The surface this antibody covers on LolB, an outer-membrane lipoprotein from Acidovorax, spans several strands and the loops beside them. The strands mix acidic and hydrophobic side chains, while one loop offers a leucine, small polar residues and backbone groups available for hydrogen bonding.

Target sequence: MVAKPERPYWSGRLALQMEEESAQSFSALFELEGSEDQGELILLSPLGNTLGKLKWSSEGATLQTGQQEQTSHSLDALLAQVTGEAIPIKAIFDWLRGIETNAAGWVADLSALSQGRITAQRSDPKPKAILRIAFTH

Starting antibody Fv: VH: QITLKESGPTLVKPTQTLTLTCTVSGFSLTSYMVNWIRQPPGKALEWLGVISLRRLVLYNAAFMSRLTITKDNSKNQVVLTMNNMDPVDTATYYCARTDSNYDSKPFDYWGQGTLVTVSS VL: DIQMTQSPSSLSASVGDRVTITCKASQDISKHLAWYQQKPGKAPKLLIYDASTRFTGVPDRFSGSGYGTDFTFTISSLQPEDIATYFCQQASDLPLTFGQGTKLEIK

Here is the predicted structure of the unmutated complex.
């Protein structure tokens, strides 16, 4: 049996808050594995039920919700179907590595990264959005 | 046939660490989640925790400082470790599965359980 | 934590009787309630989930109803093999919690 290298893995919580809808938010548990080029993101309810499984590779991206599956070349668009907003997954990999990449109007604050926290903000286009990630590795 | 089976020691001394293994068959740990639940003699069942389809674990806060749940999908095994055992932890320990897609979390299949006695 | 209170704690009934067990949640749990049967020395078996949905293979004599905080489990015609403890479980919030059980005996 050939040993397989372990892929990078993160888990935790994420929350997305939209300023115009002060009561509107999305929050989930997550499991993220791989890299910007090939990986998997699982979003779960606070009770641990699967909200969606997103997989991507050079061949494209798929989103599985329940028994349904969708395919697209746009990873962020597939994720938006679950979260309500396009979240820049490829930039998240940079942020997790401590690189303050700007993407699609998102700007990250990595000052609490050593404590497993990322805050990112998008001021344009409106409405303003705040993404908070608390993770372990 | 869907089965779950708990294995491990049946007698543990106070302060020792308990390790139990749930071995599953007839389903994949990539498709169904496994929970640990215990039942003290004559008392209600207590949910201890669940491990996700990957490695995320949700613990009952009352026990989380002493619990670790891990799994190995290729071995069809879910492992419970509970530190610092006390006589009040004497119980039958069960593993049980849930479908990750359920809005509620019914335990559709259970192992037979293993009685763990904690005494000097 | 959500407390689940069952009533009665025990009961005796004759074969053919209609048996009713209730479960009350300390807060609104919507339909997220399951009922289990546990025979002595055995693991629990799922009977009802989502308050009223029978699990696969469960006989028609077992039924459930309720929403919010008040739930009812019914055996329409008690059979000798129904001797067991029955308990509810809420699945609305963590930690998942169980009723204390109702011990059912045949007269």
């Amino acid at each position: 049996m050939v040993a397989k290298p372990e892929r990078p893995y993160w888990s935790g919580r994420l929350a997305l808050q939209m300023e115009e809808e002060s009561a509107q938010s999305f929050s989930a548990l997550f499991e993220l594995e791989g890299s910007e080029d090939q990986g998997e993101l699982i979003l779960l309810s606070p009770l641990g039920n699967t909200l969606g499984k997103l997989k991507w590779s050079s061949e494209g991206a798929t989103l599985q919700t329940g028994q349904q599956e969708q395919t697209s070349h746009s990873l962020d668009a597939l994720l938006a179907q679950v979260t309500g907003e396009a979240i820049p997954i490829k930039a998240i990999f940079d942020w997790l590595r401590g690189i303050e990449t700007n993407a699609a109007g998102w700007v990250a604050d990595l000052s609490a990264l050593s404590q497993g926290r990322i805050t990112a903000q998008r001021s344009d286009p409106k409405p303003k959005a705040i993404l908070r990630i608390a993770f372990t590795h | 046939q869907i089965t779950l089976k708990e294995s491990g020691p049946t007698l543990v001394k106070p302060t020792q660490t308990l390790t139990l293994t749930c071995t599953v068959s007839g389903f994949s740990l990539t498709s169904y989640m496994v929970n640990w639940i215990r039942q003290p003699p004559g008392k209600a069942l207590e949910w201890l925790g669940v491990i996700s389809l990957r490695r995320l674990v949700l613990y009952n806060a009352a026990f989380m400082s002493r619990l670790t749940i891990t799994k190995d999908n290729s071995k069809n095994q879910v492992v419970l470790t509970m530190n610092n055992m006390d006589p009040v932890d004497t119980a039958t320990y069960y593993c049980a599965r849930t479908d990750s897609n359920y809005d509620s979390k019914p335990f559709d299949y259970w192992g037979q359980g293993t009685l763990v006695t904690v005494s000097s | 934590d959500i407390q689940m209170t069952q009533s009665p704690s025990s009961l005796s009934a004759s074969v053919g009787d209609r048996v009713t067990i209730t479960c009350k949640a300390s807060q609104d749990i919507s339909k997220h309630l399951a009922w289990y049967q546990q025979k002595p020395g055995k693991a629990p078996k799922l009977l009802i989930y989502d308050a009223s949905t029978r699990f696969t293979g469960v006989p028609d004599r077992f039924s459930g109803s309720g929403y919010g905080t008040d739930f009812t489990f019914t055996i329409s015609s008690l059979q000798p093999e129904d001797i067991a403890t029955y308990f509810c479980q809420q699945a609305s919030d963590l930690p998942l919690t169980f009723g204390q059980g109702t011990k059912l005996e045949i007269k």

Nothing here is measured in a lab; both structures and outcomes are computed. Binder residues carry HC for heavy chain or LC for light chain, and unlabelled residues belong to the target. Numbering runs sequentially along each chain.

At the start, the binder's CDR-H2 loop meets the strands around Leu29, Glu31 and Glu33. CDR-H3 follows the target loop from Leu47 to Thr50, where HC Met33 and LC Leu94 also make contact.

What happens when the starting design receives HC Arg55Met + HC Leu56Ser?

Prediction: This is a much poorer predicted binder. Originally, HC Arg55 lies against Tyr9 and HC Leu56 against Leu29 and Glu31. The edited antibody cannot be placed reliably, so its contacts are unknown. Serine may be too small and polar to cover Leu29, though either edit could be responsible.

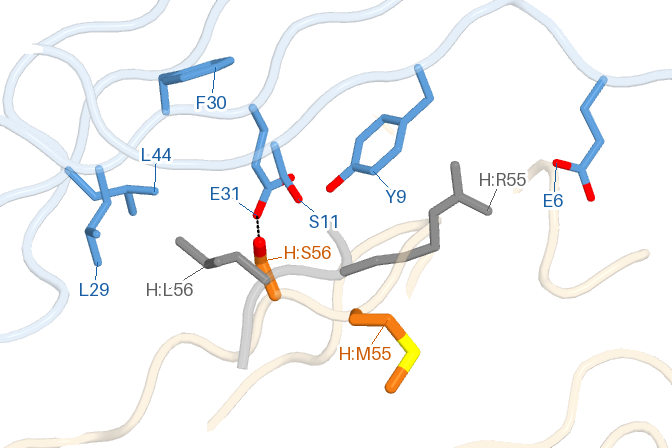
HC Arg55Met + HC Leu56Ser near Tyr9, Leu29 and Glu31, with old side chains gray, new ones orange and target residues blue. The close-ups each come from a single predicted structure, whose polar contacts are dashed; some don't hold up in repeat predictions, and the text doesn't count them.

How does the starting design respond to HC Arg55Leu + HC Leu58Ile?

Prediction: It is a comparable predicted binder, and neither edit is kept. HC Leu55 retains the Tyr9 contact and the backbone hydrogen bond to Glu31, and adds Pro5. HC Ile58 still meets Leu29 but loses Leu47. A gain and a loss may cancel, or both may matter little.

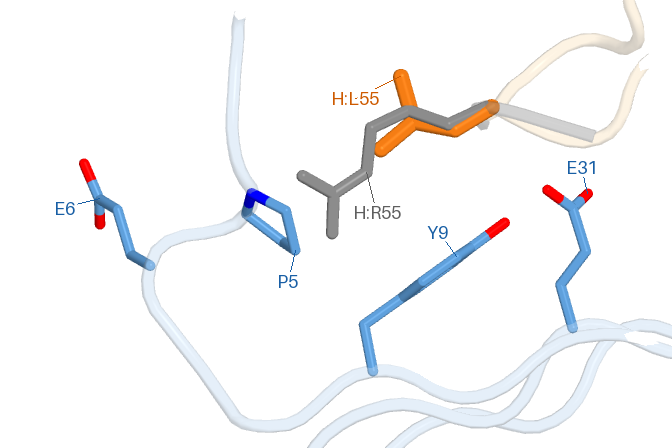
HC Arg55Leu beside Pro5, Tyr9 and Glu31.

What about HC Arg55Leu + HC Lys105Asn?

Prediction: The result is a better predicted binder, and both edits carry forward. HC Leu55 again reaches Pro5 and Tyr9, whose rings suit a hydrophobic neighbour. HC Asn105 trades lysine's contact with Leu47 for a hydrogen bond to Asn49. That pairing of amides plausibly helps, although neither edit is tested alone.

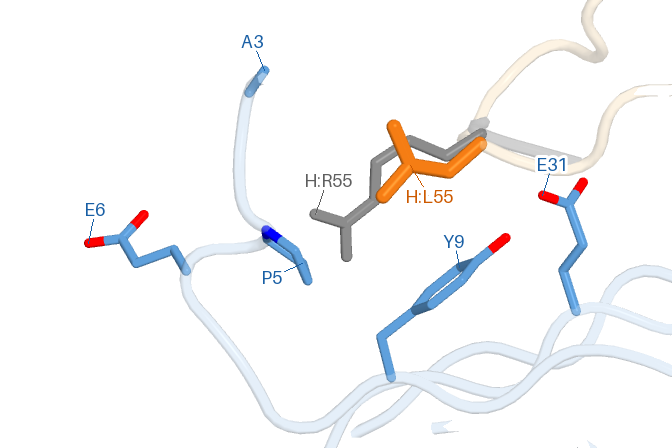
HC Arg55Leu with Ala3, Pro5, Tyr9 and Glu31.

Building on that design, what does HC Met33Asn + HC Ser100Pro do?

Prediction: This is a better predicted binder and becomes the best design so far. Where methionine rests against Gly48, HC Asn33 hydrogen-bonds to its backbone, a natural way to engage a residue with no side chain. HC Pro100 gives up one of serine's hydrogen bonds to Thr50, keeps the one between their backbones, and gains contact with Asn49. Its ring may also stiffen CDR-H3. Either edit, or both, could supply the gain.

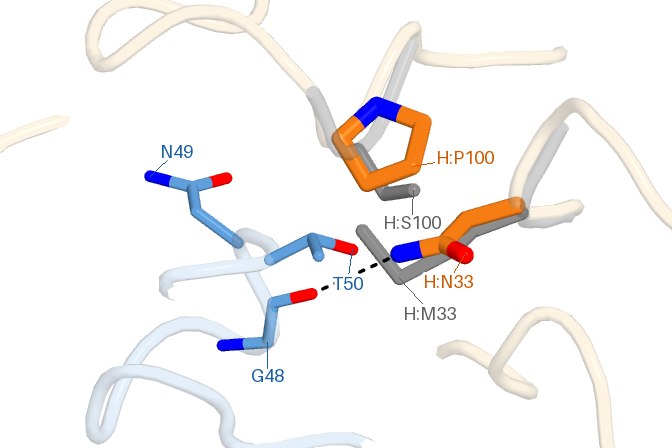
HC Met33Asn + HC Ser100Pro along Gly48, Asn49 and Thr50.

Where does HC Asn33Met + LC Ser92Tyr lead?

Prediction: The design is a poorer predicted binder and is set aside. Restoring methionine removes the hydrogen bond to Gly48, while LC position 92 only grazes Leu47 as either serine or tyrosine. HC Asn105 gains a bond to the Leu47 backbone, apparently without making up the difference. This suggests that the Gly48 bond matters, though the tyrosine may have its own cost.

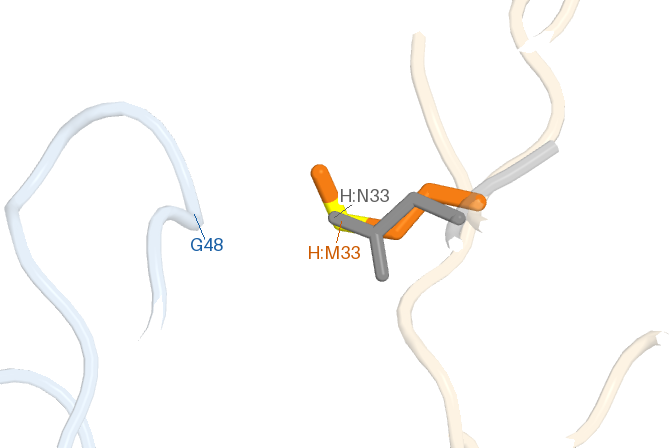
HC Asn33Met next to Gly48.

How does HC Leu56Asn + HC Pro100Leu compare with the best design so far?

Prediction: It is a far poorer predicted binder and is dropped. The edits replace the leucine covering Leu29 and Glu31 and the proline against Asn49, and no dependable arrangement emerges. Like serine, asparagine may be too polar at HC position 56, but losing the proline could also unsettle CDR-H3.

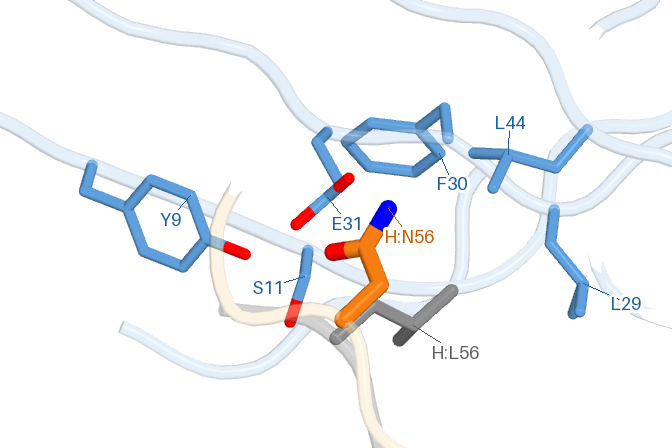
HC Leu56Asn, overlaid on the earlier design's pose, near Tyr9, Leu29 and Glu31.

What would you expect from HC Leu55Glu + HC Pro100Ala?

Prediction: This is a much poorer predicted binder, so both edits are discarded. Its placement is too uncertain to read new contacts. Glutamate would put a negative charge where leucine meets Pro5 and Tyr9, close to acidic Glu31, making repulsion plausible. Alanine also lacks the ring that rests against Asn49.

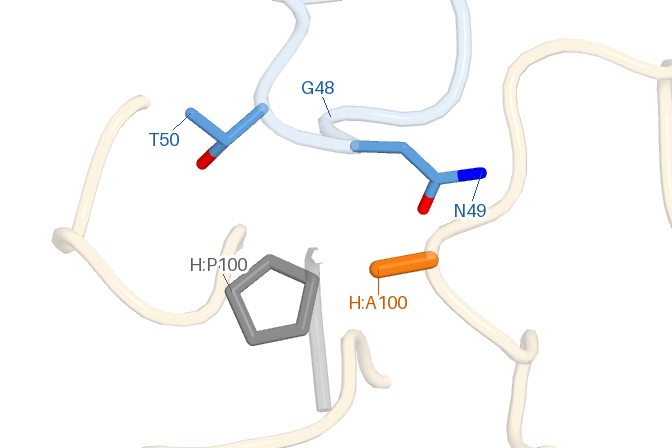
HC Pro100Ala beside Gly48, Asn49 and Thr50.

What is the effect of HC Leu58Ile + HC Asn101Asp?

Prediction: The design is about as good a predicted binder, and the best design so far stands. Isoleucine at HC position 58 again keeps Leu29 and loses Leu47, suggesting that this particular Leu47 contact is dispensable. HC position 101 only brushes Thr50, Gly66 and Gln67 with either side chain, which may explain why the new charge is tolerated.

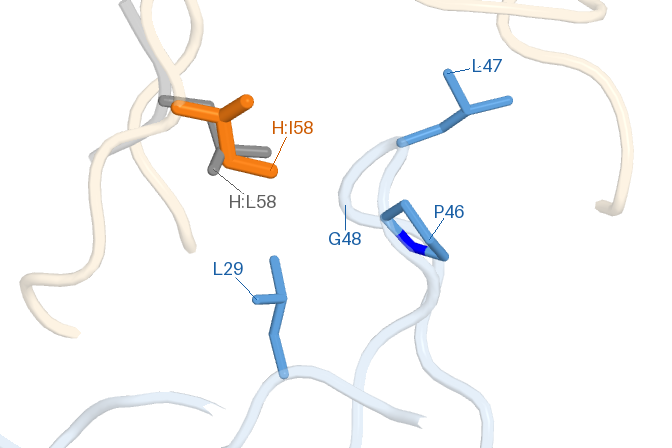
HC Leu58Ile among Leu29, Pro46, Leu47 and Gly48.

How does HC Asn33Tyr + HC Pro100Gly fare?

Prediction: It is a far poorer predicted binder and is not kept. The former residues hold Gly48, Asn49 and Thr50, but the variant has no trustworthy position on the target. Tyrosine may be too bulky beside Gly48, and glycine may loosen a loop that proline restrains.

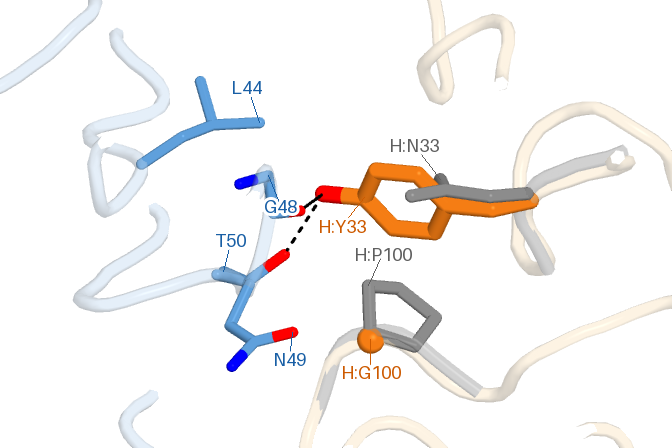
HC Asn33Tyr + HC Pro100Gly near Leu44, Gly48, Asn49 and Thr50.

What follows from HC Asn33Asp + HC Arg54Glu?

Prediction: The outcome is a much poorer predicted binder, and neither edit stays. With the new complex unresolved, the old contacts are the only guide. HC Arg54 forms a salt bridge with Glu33 and lies against Glu31, so reversing its charge probably brings repulsion. Aspartate, unlike asparagine, normally cannot donate a side-chain hydrogen bond to a backbone carbonyl such as that of Gly48.

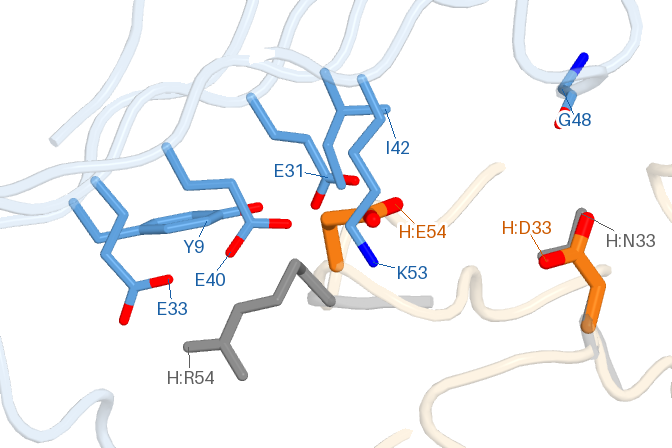
HC Asn33Asp + HC Arg54Glu, overlaid on the earlier design's pose, with Glu31, Glu33, Glu40 and Gly48.

And what of HC Leu55Val + HC Tyr102Ser?

Prediction: This design is a far poorer predicted binder and is left behind. No reliable fit is found. Valine is shorter than leucine and may fail to reach Pro5 and Tyr9. HC Tyr102 only skims Asn49 and Gln67 beforehand, so the contacts do not readily explain so large a drop.

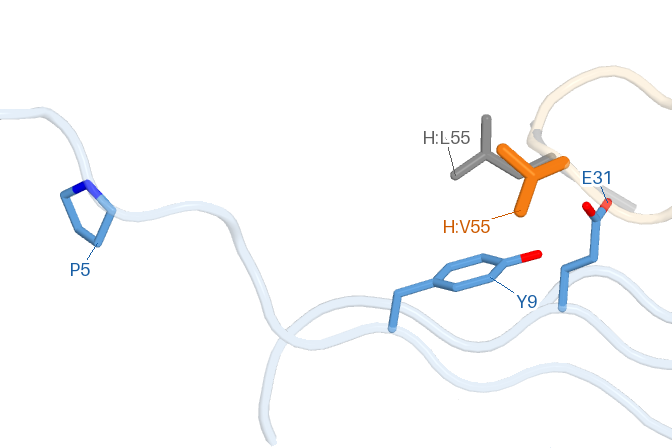
HC Leu55Val beside Pro5, Tyr9 and Glu31.

What does HC Ser52Ala + HC Leu53Ile bring?

Prediction: It is a better predicted binder, and both edits join the best design so far. At HC position 53, leucine hardly reaches Thr50, whereas isoleucine settles against Ile42. HC Ala52 loses serine's hydrogen bond to Glu31 and sits lightly near Glu31, Leu44 and Gly48. HC Leu55 also loses a backbone bond to Tyr9. Better hydrophobic fit may outweigh those bonds, though the edits' contributions cannot be separated.

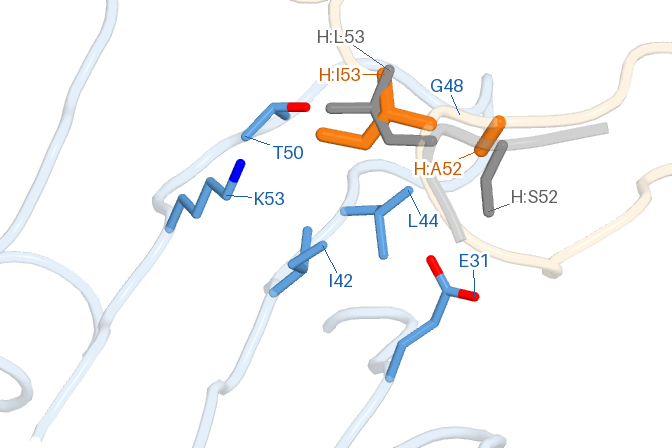
HC Ser52Ala + HC Leu53Ile among Glu31, Ile42, Leu44 and Thr50.

How does this updated design take HC Asn101Asp + HC Asn105Gly?

Prediction: The variant is a poorer predicted binder, so both asparagines stay. HC position 101 contacts Gly66 before and after, while HC Gly105 loses the hydrogen bond to Asn49. Since HC Asn101Asp is tolerated in an earlier pairing, that missing bond is the likelier cause.

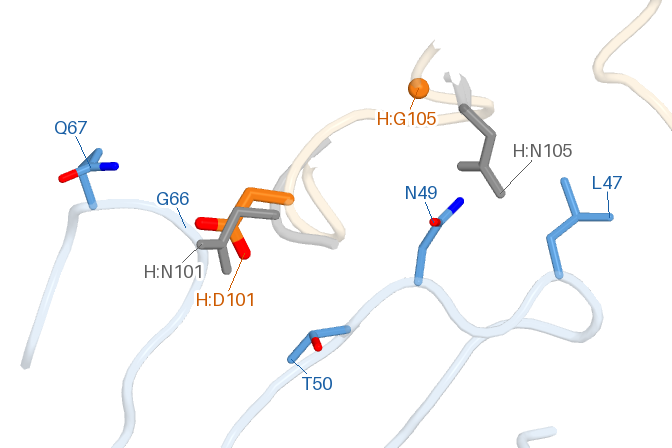
HC Asn101Asp + HC Asn105Gly near Asn49, Thr50, Gly66 and Gln67.

What comes of HC Arg54Asn + HC Leu55Phe?

Prediction: This is a much poorer predicted binder and is not carried forward. Where it sits is uncertain. Neutral asparagine cannot replace arginine's salt bridge to Glu33 and may fall short of Glu31 and Ile42. Phenylalanine's rigid ring might also fit Pro5 and Tyr9 less well than leucine or flexible arginine.

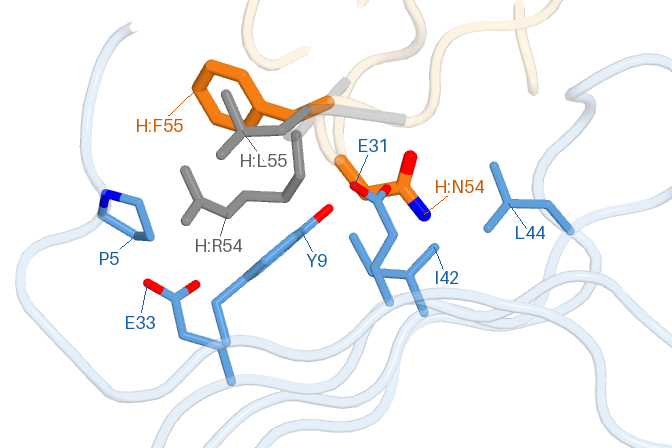
HC Arg54Asn + HC Leu55Phe, overlaid on the earlier design's pose, with Pro5, Tyr9, Glu31, Glu33 and Ile42.

What happens with HC Ala52Tyr + HC Leu56Arg?

Prediction: It is a far poorer predicted binder, and the best design so far is unchanged. No convincing complex is modelled. Tyrosine may crowd the space near Glu31, Leu44 and Gly48 that accepts serine or alanine. Arginine might seem suited to Glu31, but it would replace a leucine that also covers hydrophobic Leu29 and Leu44.

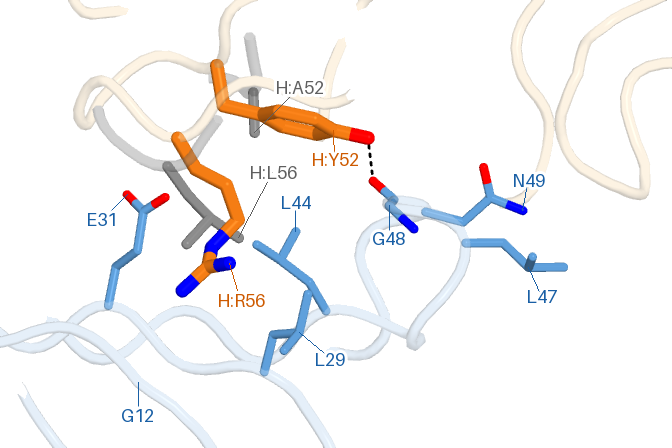
HC Ala52Tyr + HC Leu56Arg near Leu29, Glu31, Leu44 and Gly48.

The best design overall carries HC Met33Asn + HC Ser52Ala + HC Leu53Ile + HC Arg55Leu + HC Ser100Pro + HC Lys105Asn. It is a far better predicted binder than the start, with a confidently modelled interface.

Final sequence: VH: QITLKESGPTLVKPTQTLTLTCTVSGFSLTSYNVNWIRQPPGKALEWLGVIAIRLLVLYNAAFMSRLTITKDNSKNQVVLTMNNMDPVDTATYYCARTDPNYDSNPFDYWGQGTLVTVSS VL: DIQMTQSPSSLSASVGDRVTITCKASQDISKHLAWYQQKPGKAPKLLIYDASTRFTGVPDRFSGSGYGTDFTFTISSLQPEDIATYFCQQASDLPLTFGQGTKLEIK

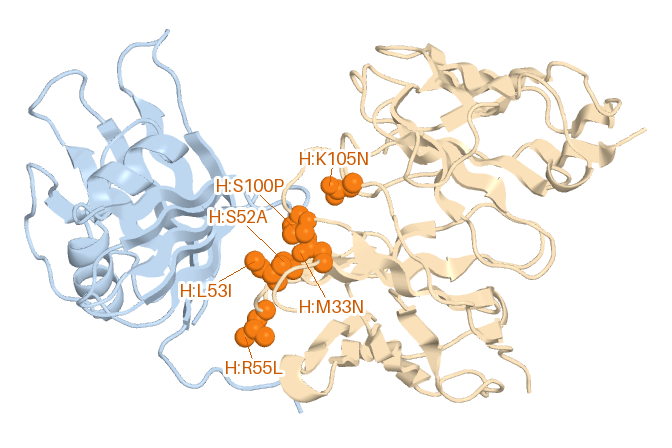
The whole final complex, with the target pale blue, the binder pale orange and side chains that differ from the start as orange spheres.

On and around the strands, the predictions favor aliphatic side chains flanking a positive charge. HC Ile53 meets Ile42, HC Leu55 meets Pro5 and Tyr9, and HC Leu56 covers Leu29 and Leu44, while HC Arg54 pairs with Glu33. Backbone hydrogen bonds tie HC positions 55 and 56 to Glu31. HC position 52 appears best kept small, and HC position 58 accepts leucine or isoleucine.

Along the target loop, they favor compact hydrogen-bonding partners: HC Asn33 for the Gly48 backbone and HC Asn105 for Asn49. HC Pro100 and HC Tyr102 add backbone bonds to Thr50 and Asn49 respectively, and LC Leu94 covers Leu47.

Because the edits come in pairs, the cautions are inferences. The predictions argue against acidic residues at HC positions 33, 54 and 55, polar or charged ones at HC position 56, and bulky rings at HC positions 33, 52 and 55. They also favor keeping HC Arg54, HC Pro100 and HC Tyr102 in place.